# Reading a Binder Interface: A Minibinder on a DinB Family Protein

The target is a DinB family protein from Ferruginibacter, and the sequence shown may be only one domain of it. The binder is a minibinder, a small protein of 73 residues. Each candidate changes one or more binder residues in the running best, which at first is the starting design.

Target sequence: MDKEIQLLQFQLREVYDGNPWYGRPLMSILHQATTLEAWNKQVSSGHTNLVLLRHMINWRLFTISRLEEGTNEHTNYFDDNNWRIILNATKENWLDAMNDLAVSQKRLLHLLSMASDGILDNEVPGRTYDYRYLLYGIIQHDIYHIGQIMISIKED

Starting binder sequence: SDDDLDLAELLTPEAFERLRRKSARNPEKARLYNPLSQVFRAFQDSGREATPEDLAAFFSPDHLREALRMLRE

Predicted complex (target, then binder):
């Protein structure tokens, strides 16, 4: 009985496109970004909304890689792709990122369905934190960045 | 006791520190605090002042009411 893994799956679903207790899910905000201006709008750090979305996806792909392999392979790839350089985002760039996010969500939930609660106390290879920290961290990280996106597209 | 929903109460650093302290080692209170802290941090980093309307646009009324109750206790 993997109660904590089930809770993480529930929270990942609710935050993604469900009815999270706090309010708006990721997809509610992301679907409001429908224009070239929105995709290219910079937040305070100078990153555009497309770059933020790719950054969120990169952390999800890192988590997937660690769950699949259980090794520290490809660490340099995820570190090097943490902040992509994408100038003049196109509709195709945004739609590809939205699709990659959806694929990452499906894959992450699948891998968690195969996991047991015991993995949560294991140290993530190449890091100083465990899988519990990483998985709840992904959820909080997504909420932070979707907050940035919401603020940027509600320009006044 | 709180008879009206005054979201401005949640928008001060003092309120946030009080909520953080109350959420320490209490998972149910952390569930209220954590999303608020992430969105508030996003506002801080943007240099924009968050308004009650911004909170209402992102968070559910039930979440905000519970946060206010937690702050006032």
């Amino acid at each position: 009985m993997d109660k904590e893994i089930q809770l993480l799956q529930f929270q990942l679903r609710e935050v993604y496109d469900g009815n999270p207790w706090y309010g708006r899910p990721l997809m509610s905000i992301l679907h409001q970004a429908t224009t070239l201006e929105a995709w290219n709008k910079q937040v305070s750090s100078g990153h555009t909304n497309l770059v933020l979305l790719r950054h969120m996806i990169n952390w999800r792909l890192f988590t997937i890689s660690r769950l699949e392999e259980g090794t520290n392979e490809h660490t340099n790839y995820f570190d090097d792709n943490n902040w992509r350089i994408i100038l003049n985002a196109t509709k195709e760039n945004w739609l590809d990122a939205m699709n990659d996010l959806a694929v990452s969500q499906k894959r992450l939930l699948h891998l968690l369905s195969m996991a047991s609660d015991g993995i949560l106390d294991n140290e993530v290879p190449g890091r100083t934190y465990d899988y519990r920290y990483l998985l709840y961290g992904i959820i909080q990280h997504d909420i932070y960045h979707i907050g940035q996106i919401m603020i940027s597209i509600k320009e006044d | 006791s709180d008879d009206d929903l005054d979201l401005a109460e949640l928008l001060t650093p003092e309120a946030f520190e009080r909520l953080r302290r109350k959420s320490a080692r209490n998972p149910e209170k952390a569930r209220l605090y954590n999303p608020l802290s992430q969105v508030f941090r996003a506002f801080q980093d943007s240099g924009r002042e968050a308004t009650p309307e911004d909170l209402a646009a992102f968070f559910s009324p039930d979440h905000l009411r519970e946060a206010l109750r937690m702050l006032r206790e």

The target's site has two parts. One is a loop stretch, Trp21 to Arg24, with Ser44 nearby. The other is a helical face running from Ile139 to Glu155, which mixes greasy residues (Ile143, Ile146, Met150, Ile151) with polar ones (Gln140, Tyr144, Lys154). The binder meets it mainly through its helix 3, the end of helix 4 and the loop that follows. Structures and effects alike are computed, judged at the modelled interface, and not measured.

## Helix 3 and the end of helix 4

Should I prioritize Arg41Gln + Phe43Asn + Asp45Thr when choosing which binders to make?

Result: No, deprioritize it; predicted binding falls, and the starting design remains the running best. In helix 3, Arg41 lies on the target's Tyr144, Phe43 covers Met150 and Ile151, and Asp45 hydrogen-bonds to Tyr144 and, through its backbone, to Ser44. None of the three new side chains is placed reliably. Losing greasy Phe43 beside greasy residues may contribute, but the trio cannot be separated.

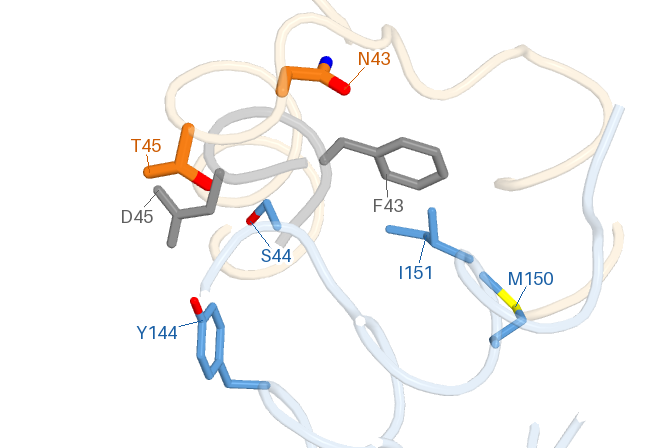
Close-up of Phe43Asn and Asp45Thr laid onto the earlier pose, with old side chains gray, new ones orange and the target's Ser44, Tyr144, Met150 and Ile151 blue. These views use one predicted model apiece and draw its polar contacts as dashes; the text follows the consensus of the predictions, so the two can differ.

Is this binder improved by Phe58His?

Result: It appears not; predicted binding worsens, and the mutation is dropped. Phe58, at the end of helix 4, packs against the target's Tyr22, Ile146 and Met150, and its backbone pairs with that of Arg24. The model gives histidine no dependable position. A likely reason is that a more polar ring suits this greasy patch less well.

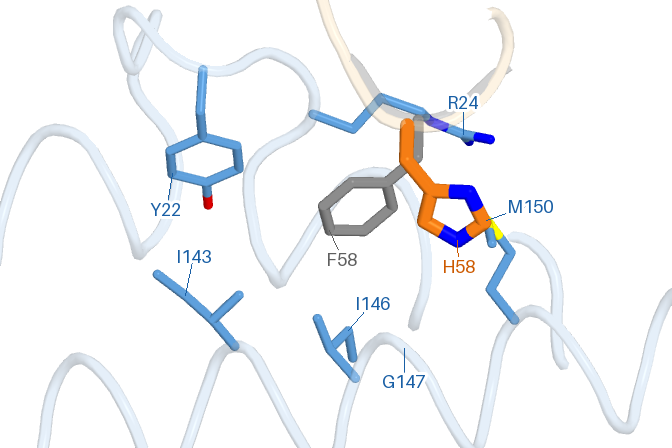
Close-up of Phe58His laid onto the earlier pose, with the target's Tyr22, Arg24, Ile146 and Met150 among the residues drawn.

Rate Ala42Glu: helps, hurts, or neutral?

Result: Hurts, by prediction, so alanine stays. Ala42 sits mid-helix 3, tucked against the target's Tyr144, Gly147 and Gln148. Where glutamate would settle is unclear. Alanine is tiny, and a longer, charged side chain may not fit so close a contact.

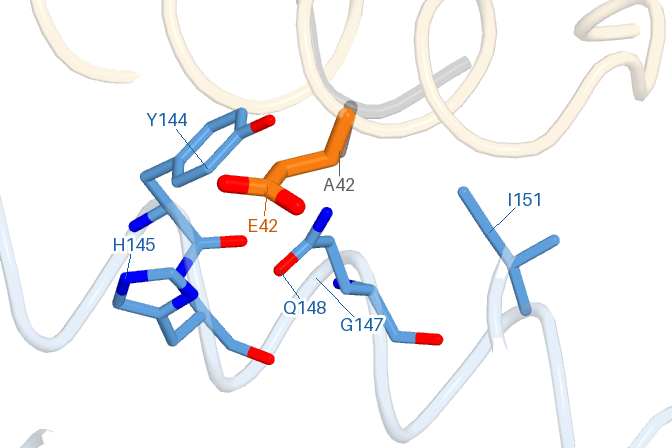
Close-up of Ala42Glu laid onto the earlier pose, with the target's Tyr144, Gly147 and Gln148 among the residues drawn.

In what direction, if any, would Pro35Trp move binding to the target?

Result: Downward, the prediction says, and the running best keeps its proline. Pro35, in helix 3, rests on the target's Tyr22. Tryptophan could in principle stack on that aromatic ring, yet its placement is uncertain. Its much greater bulk may be the problem.

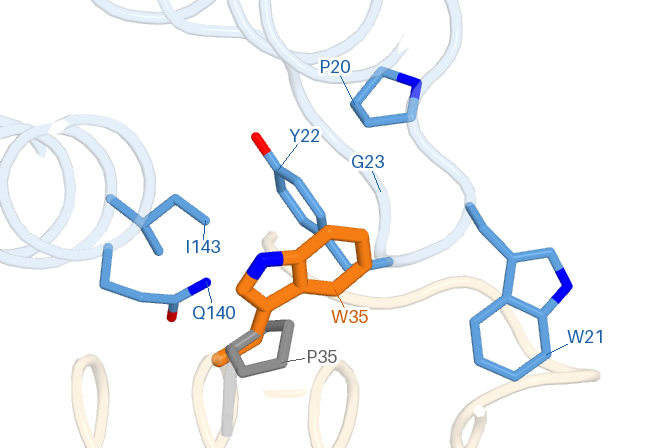
Close-up of Pro35Trp laid onto the earlier pose, with the target's Trp21, Tyr22 and Ile143 among the residues drawn.

Does Phe58Glu make the binder–target association less stable?

Result: Yes, the association is predicted to become less stable, and Phe58 is retained. The starting phenylalanine touches the target's Tyr22, Ile146 and Met150. Glutamate's pose cannot be trusted, but a negative charge probably gains little from Ile146 and Met150.

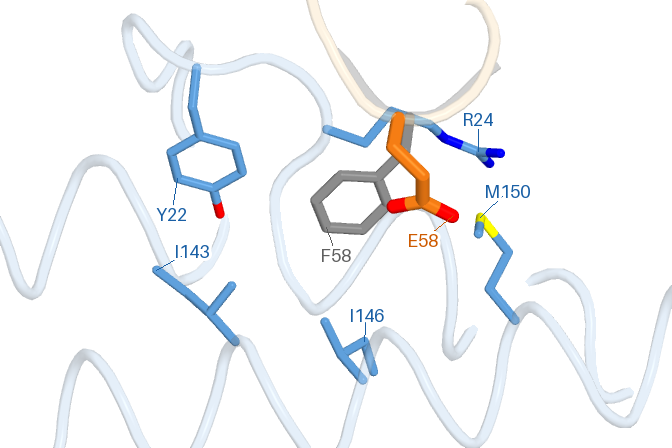
Close-up of Phe58Glu laid onto the earlier pose, with the target's Tyr22, Arg24, Ile146 and Met150 among the residues drawn.

## The first turns of helix 3 and their neighbours

Should I prioritize Arg31Leu + Asn34Val + Glu66Met when choosing which binders to make?

Result: No, deprioritize it; predicted binding falls, and none of the three is kept. Arg31, early in helix 3, lies against the target's Trp21. Asn34 only grazes Gln140, and Glu66, in helix 5, only grazes Trp21. All three replacements are greasier, but none has a reliable pose, so the contacts do not explain the loss or single out a culprit.

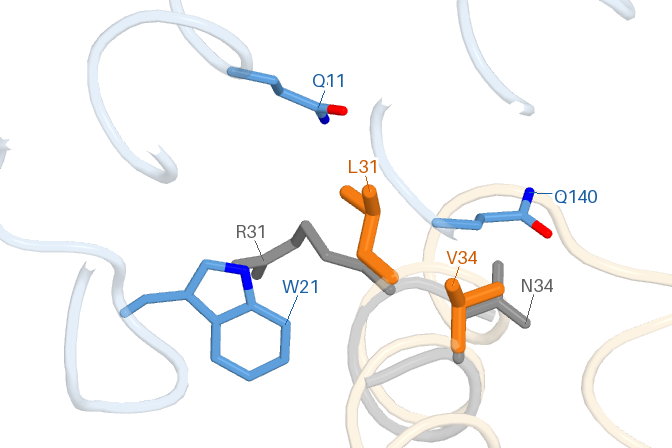
Close-up of Arg31Leu and Asn34Val, with the target's Gln11, Trp21 and Gln140.

Is this binder improved by Leu32Ile + Asn34Met + Ala57Asp?

Result: It appears so, and by a large predicted margin; all three mutations enter the running best. Ile32 keeps the old leucine's contact with the target's Trp21. Met34 now packs on Gln140 and Ile143, where asparagine made little contact. Asp57, in helix 4, forms a salt bridge with Lys154. Ser46 also gains contact with Ile151, while the Asp45 backbone bond to Ser44 disappears. Added greasy contact and paired opposite charges plausibly help, though the shares of the three are unknown.

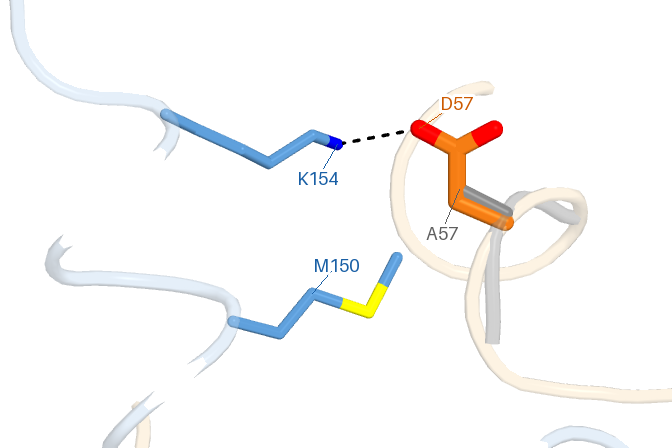
Close-up of Ala57Asp, with the target's Met150 and Lys154.

Rate Gln38Ser: helps, hurts, or neutral?

Result: Hurts, with a large predicted loss, so glutamine remains. Gln38, in helix 3, spans the target's Gln140, Ile143 and Tyr144. Serine has no confident placement there, and it is probably too short to cover all three.

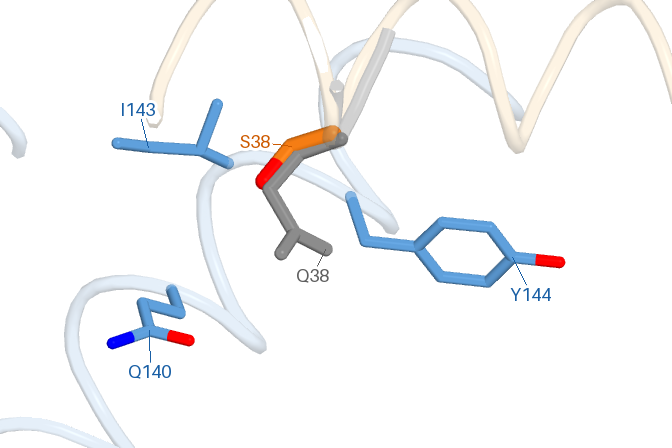
Close-up of Gln38Ser, with the target's Gln140, Ile143 and Tyr144.

## The loop after helix 4, and helix 3 again

In what direction, if any, would Phe59Trp move binding to the target?

Result: Sharply downward, by prediction, and the mutation is set aside. Phe59 sits in the loop after helix 4, against the target's Tyr22. Tryptophan keeps that contact, and Val39 gains one with Gly147, but Ser46 and Arg48 both lose Ile151. Perhaps the larger ring fits only by disturbing contacts elsewhere.

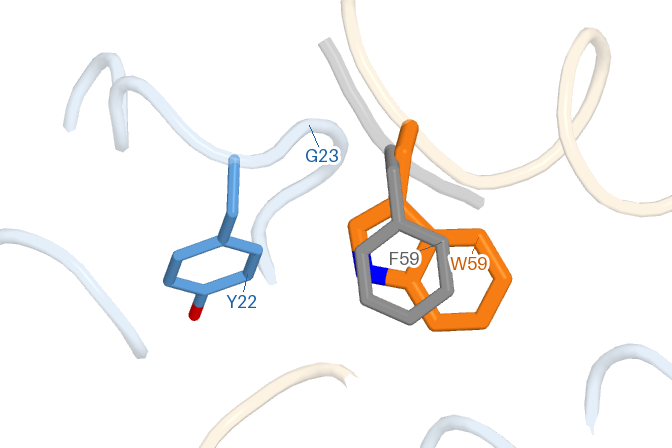
Close-up of Phe59Trp, with the target's Tyr22 and Gly23.

Does Phe59Thr make the binder–target association less stable?

Result: Yes, the association is predicted to become much less stable, and Phe59 stays. Threonine is smaller and not aromatic, so it likely offers the target's Tyr22 a poorer surface than phenylalanine does. Its own position is not modelled with confidence.

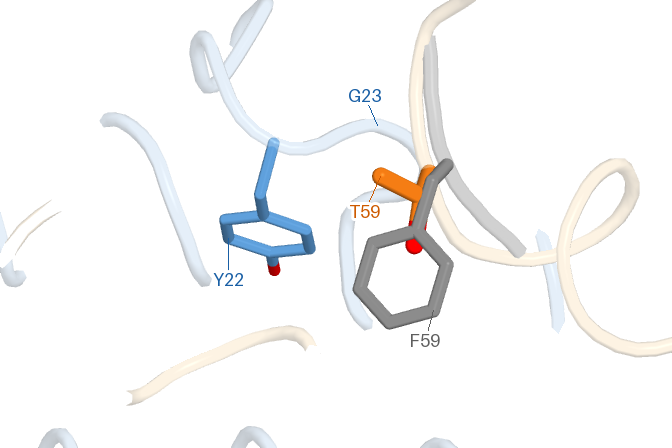
Close-up of Phe59Thr laid onto the earlier pose, with the target's Tyr22 and Gly23.

Should I prioritize Gln38Tyr + Ala42Leu + Glu66Lys when choosing which binders to make?

Result: No, deprioritize it; predicted binding falls far, and the running best is unchanged. Gln38 covers the target's Gln140, Ile143 and Tyr144, Ala42 nestles by Tyr144, Gly147 and Gln148, and Glu66 now packs on Trp21. The new side chains have no settled poses. Extra bulk at 38 and 42 may crowd the helix face, but the mutations were not tested apart.

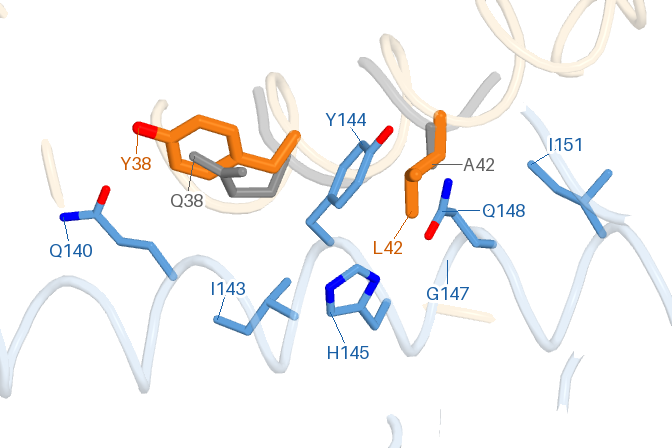
Close-up of Gln38Tyr and Ala42Leu laid onto the earlier pose, with the target's Gln140, Ile143, Tyr144 and Gly147 among the residues drawn.

Is this binder improved by Asp45Phe?

Result: It appears not; predicted binding worsens greatly, and aspartate is kept. Asp45, toward the end of helix 3, hydrogen-bonds to the target's Tyr144. Phenylalanine's side chain cannot form a hydrogen bond of that kind, which may account for the loss, although its pose is uncertain.

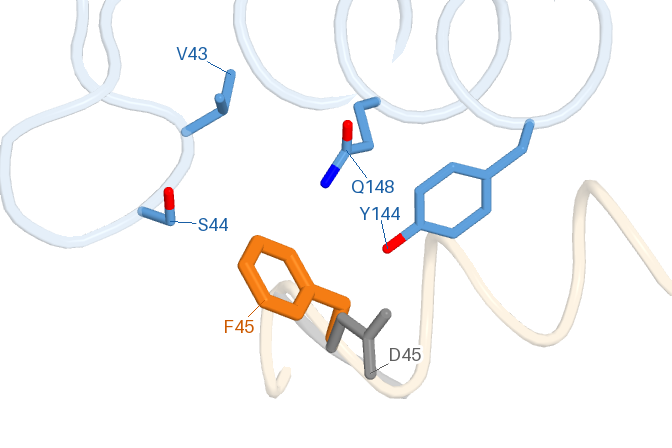
Close-up of Asp45Phe, with the target's Val43, Ser44, Tyr144 and Gln148.

## Helix 3 and helix 4 together

Rate Pro35Phe + Asp45Val + Phe58Asp: helps, hurts, or neutral?

Result: Hurts, and heavily, by prediction; nothing is carried over. Pro35 touches the target's Tyr22, Asp45 bonds to Tyr144, and Phe58 now packs on Gly147 and Met150. No replacement is confidently placed. A charge at 58 beside Met150 is one plausible weakness, but blame cannot be divided.

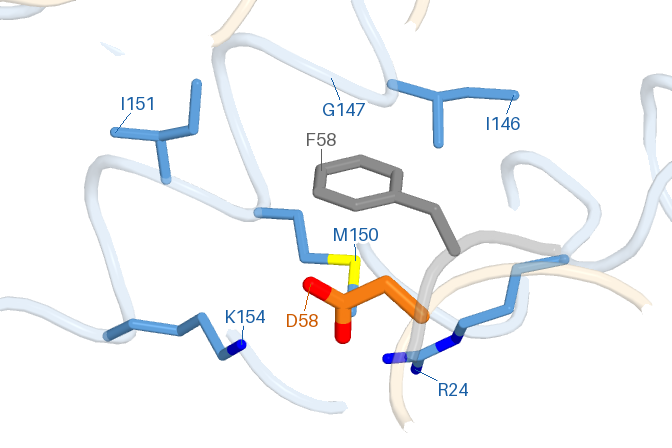
Close-up of Phe58Asp laid onto the earlier pose, with the target's Arg24, Gly147, Met150 and Lys154 among the residues drawn.

In what direction, if any, would Gln38Val + Phe58Val + Phe59Trp move binding to the target?

Result: Far downward, the prediction says, and the running best stands. The mutations touch three areas: Gln140 to Tyr144 under Gln38, Gly147 and Met150 under Phe58, and Tyr22 under Phe59. All three new poses are unclear. Phe59Trp was also predicted to be harmful alone, so it may account for part of the drop.

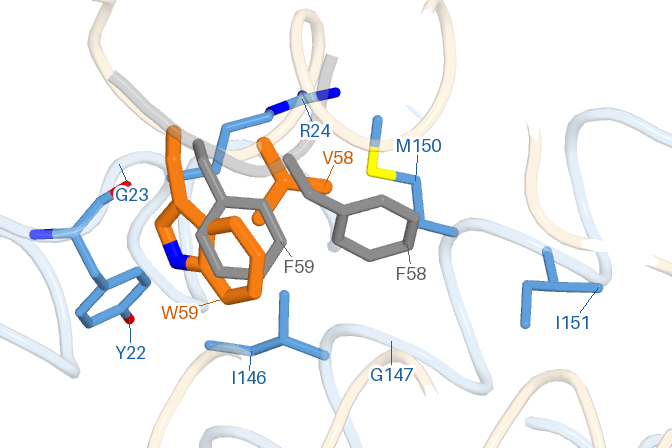
Close-up of Phe58Val and Phe59Trp laid onto the earlier pose, with the target's Tyr22, Arg24, Gly147 and Met150 among the residues drawn.

## The Trp21 and Tyr22 edge

Does Pro35Gln make the binder–target association less stable?

Result: Yes, the association is predicted to become much less stable, and proline stays. Yet Gln35 gains contacts: hydrogen bonds to the target's Glu14 and to the backbones of Trp21 and Tyr22, plus packing on Trp21, Tyr22 and Ile143. Arg31 also forms a salt bridge with Glu14. Against that, Arg48 leaves Ile151, Phe58 loses its backbone bond with Arg24, and Ser60 loses its bond to the Trp21 backbone. The contacts alone do not explain so large a fall.

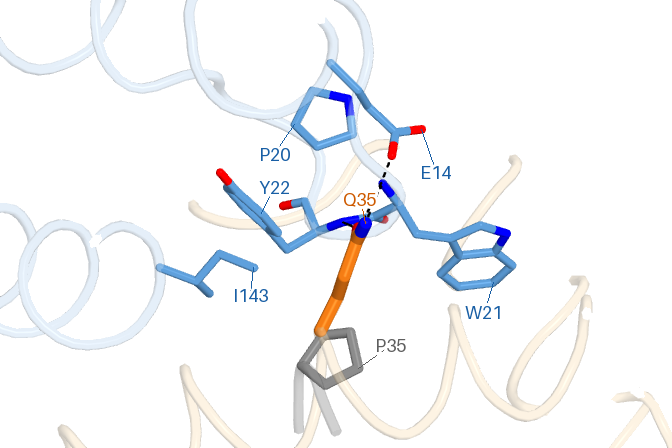
Close-up of Pro35Gln, with the target's Glu14, Trp21, Tyr22 and Ile143 among the residues drawn.

Should I prioritize Arg31Met + Pro35Val + Val39Ala when choosing which binders to make?

Result: No, deprioritize it; predicted binding falls steeply, and all three are discarded. Met31 still packs on the target's Trp21, and Val35 reaches both Trp21 and Tyr22. Asp45 regains backbone bonding to Ser44, and Phe43 adds Gly147. However, Met34 loses Ile143, and Gln38 loses Gln140 and Ile143. Weaker cover over that stretch may matter, though no single mutation can be held responsible.

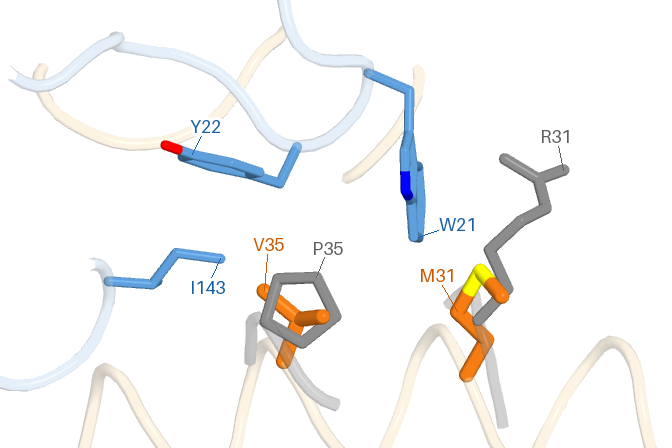
Close-up of Arg31Met and Pro35Val, with the target's Trp21, Tyr22 and Ile143.

## From Tyr144 to Met150

Is this binder improved by Gln38Asn + Arg41Glu + Phe58Val?

Result: It appears not; predicted binding worsens greatly, and the running best is untouched. Gln38 and Arg41 both contact the target's Tyr144, while Phe58 packs on Gly147 and Met150. None of the replacements has a trustworthy pose. Asparagine is shorter than glutamine and glutamate reverses arginine's charge, but the trial cannot say which change matters.

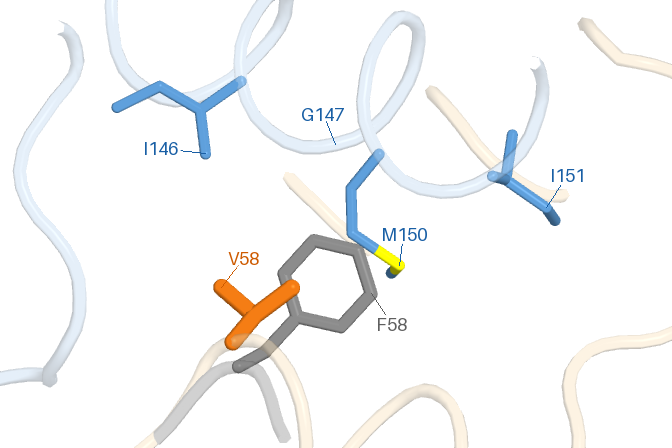
Close-up of Phe58Val, with the target's Ile146, Gly147, Met150 and Ile151.

Rate Phe58Val: helps, hurts, or neutral?

Result: Helps, with a large predicted gain, and valine joins the running best. Val58 keeps its backbone bond with the target's Arg24 and its packing on Met150, giving up Gly147. Around Trp21, Arg31 gains a backbone hydrogen bond, and Met34 and Pro35 gain packing, while Ile32, Ser60 and His63 lose contacts. Valine is smaller but still greasy, which may suit this spot. Since it helps alone, its partners probably drove the losses in the two earlier combinations that included it.

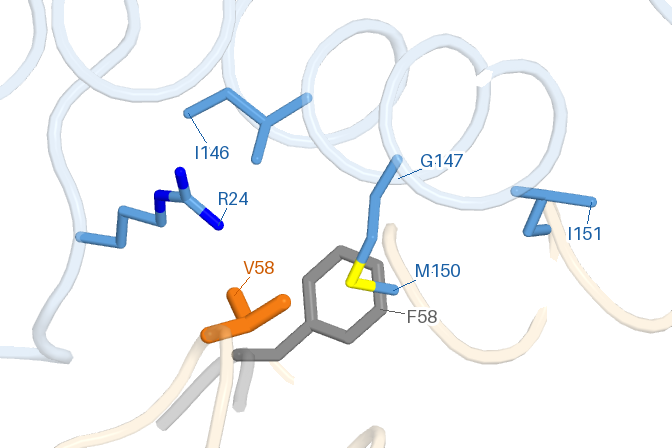
Close-up of Phe58Val, with the target's Arg24, Ile146, Gly147, Met150 and Ile151.

In what direction, if any, would Pro35Val + Gln38Arg + Phe43Leu move binding to the target?

Result: Far downward, by prediction, so the running best keeps all three original residues. Pro35 now covers the target's Trp21, Tyr22 and Ile143, Gln38 spans Gln140 to Tyr144, and Phe43 packs on Met150 and Ile151. The new poses are unreliable. Arginine brings a charge next to Ile143, a possible cost, but the three effects remain entangled.

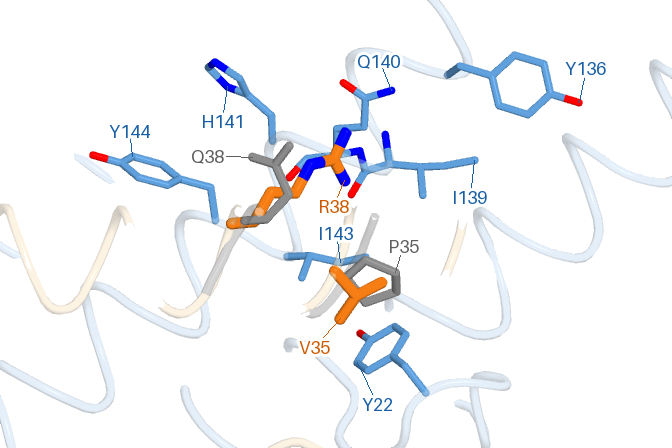
Close-up of Pro35Val and Gln38Arg laid onto the earlier pose, with the target's Tyr22, Gln140, Ile143 and Tyr144 among the residues drawn.

## The best design and what this target wants

The overall best candidate carries Leu32Ile, Asn34Met, Ala57Asp and Phe58Val, and is predicted to bind far better than the starting design.

Final binder sequence: SDDDLDLAELLTPEAFERLRRKSARNPEKARIYMPLSQVFRAFQDSGREATPEDLADVFSPDHLREALRMLRE

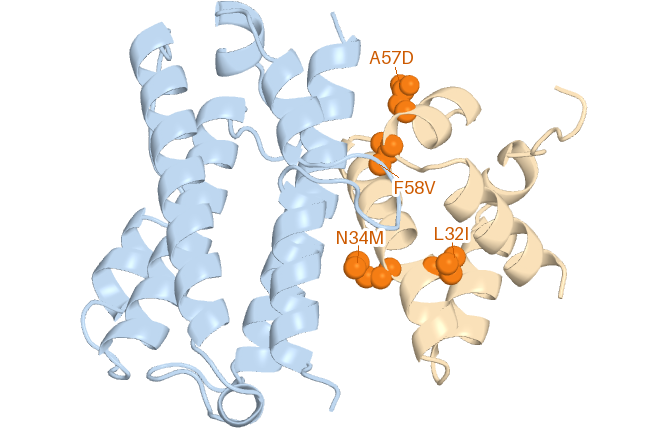
The whole final complex, with the target pale blue, the binder pale orange and the side chains that differ from the start shown as orange spheres.

The predictions favor a helix 3 that closely covers the target from Trp21 to Ile151. Position 34 appears to want a long, greasy side chain: methionine reaches Trp21, Gln140 and Ile143, though it arrived alongside two other mutations. Position 35 favors proline, since tryptophan and glutamine each lose alone, and phenylalanine and valine appear only in losing combinations. Position 38 favors glutamine; serine fails alone, and the other replacements fail in company.

Further along, position 42 favors small alanine over glutamate, and leucine fares no better in a combination. Position 45 favors aspartate, which bonds to Tyr144, over phenylalanine. Keeping Arg41 and Phe43 looks sensible, but their replacements were never tested alone.

In helix 4, position 58 favors a modest, greasy valine and does poorly with histidine or glutamate. Asp57 suits Lys154 through opposite charge, though its own share of the gain is unproven. In the next loop, position 59 favors phenylalanine against Tyr22; both larger tryptophan and smaller threonine lose.

What to avoid, then, is charge against the Met150 patch, bulk at position 42, and trust in contact lists alone: Pro35Gln gains several contacts and is still predicted to bind far worse.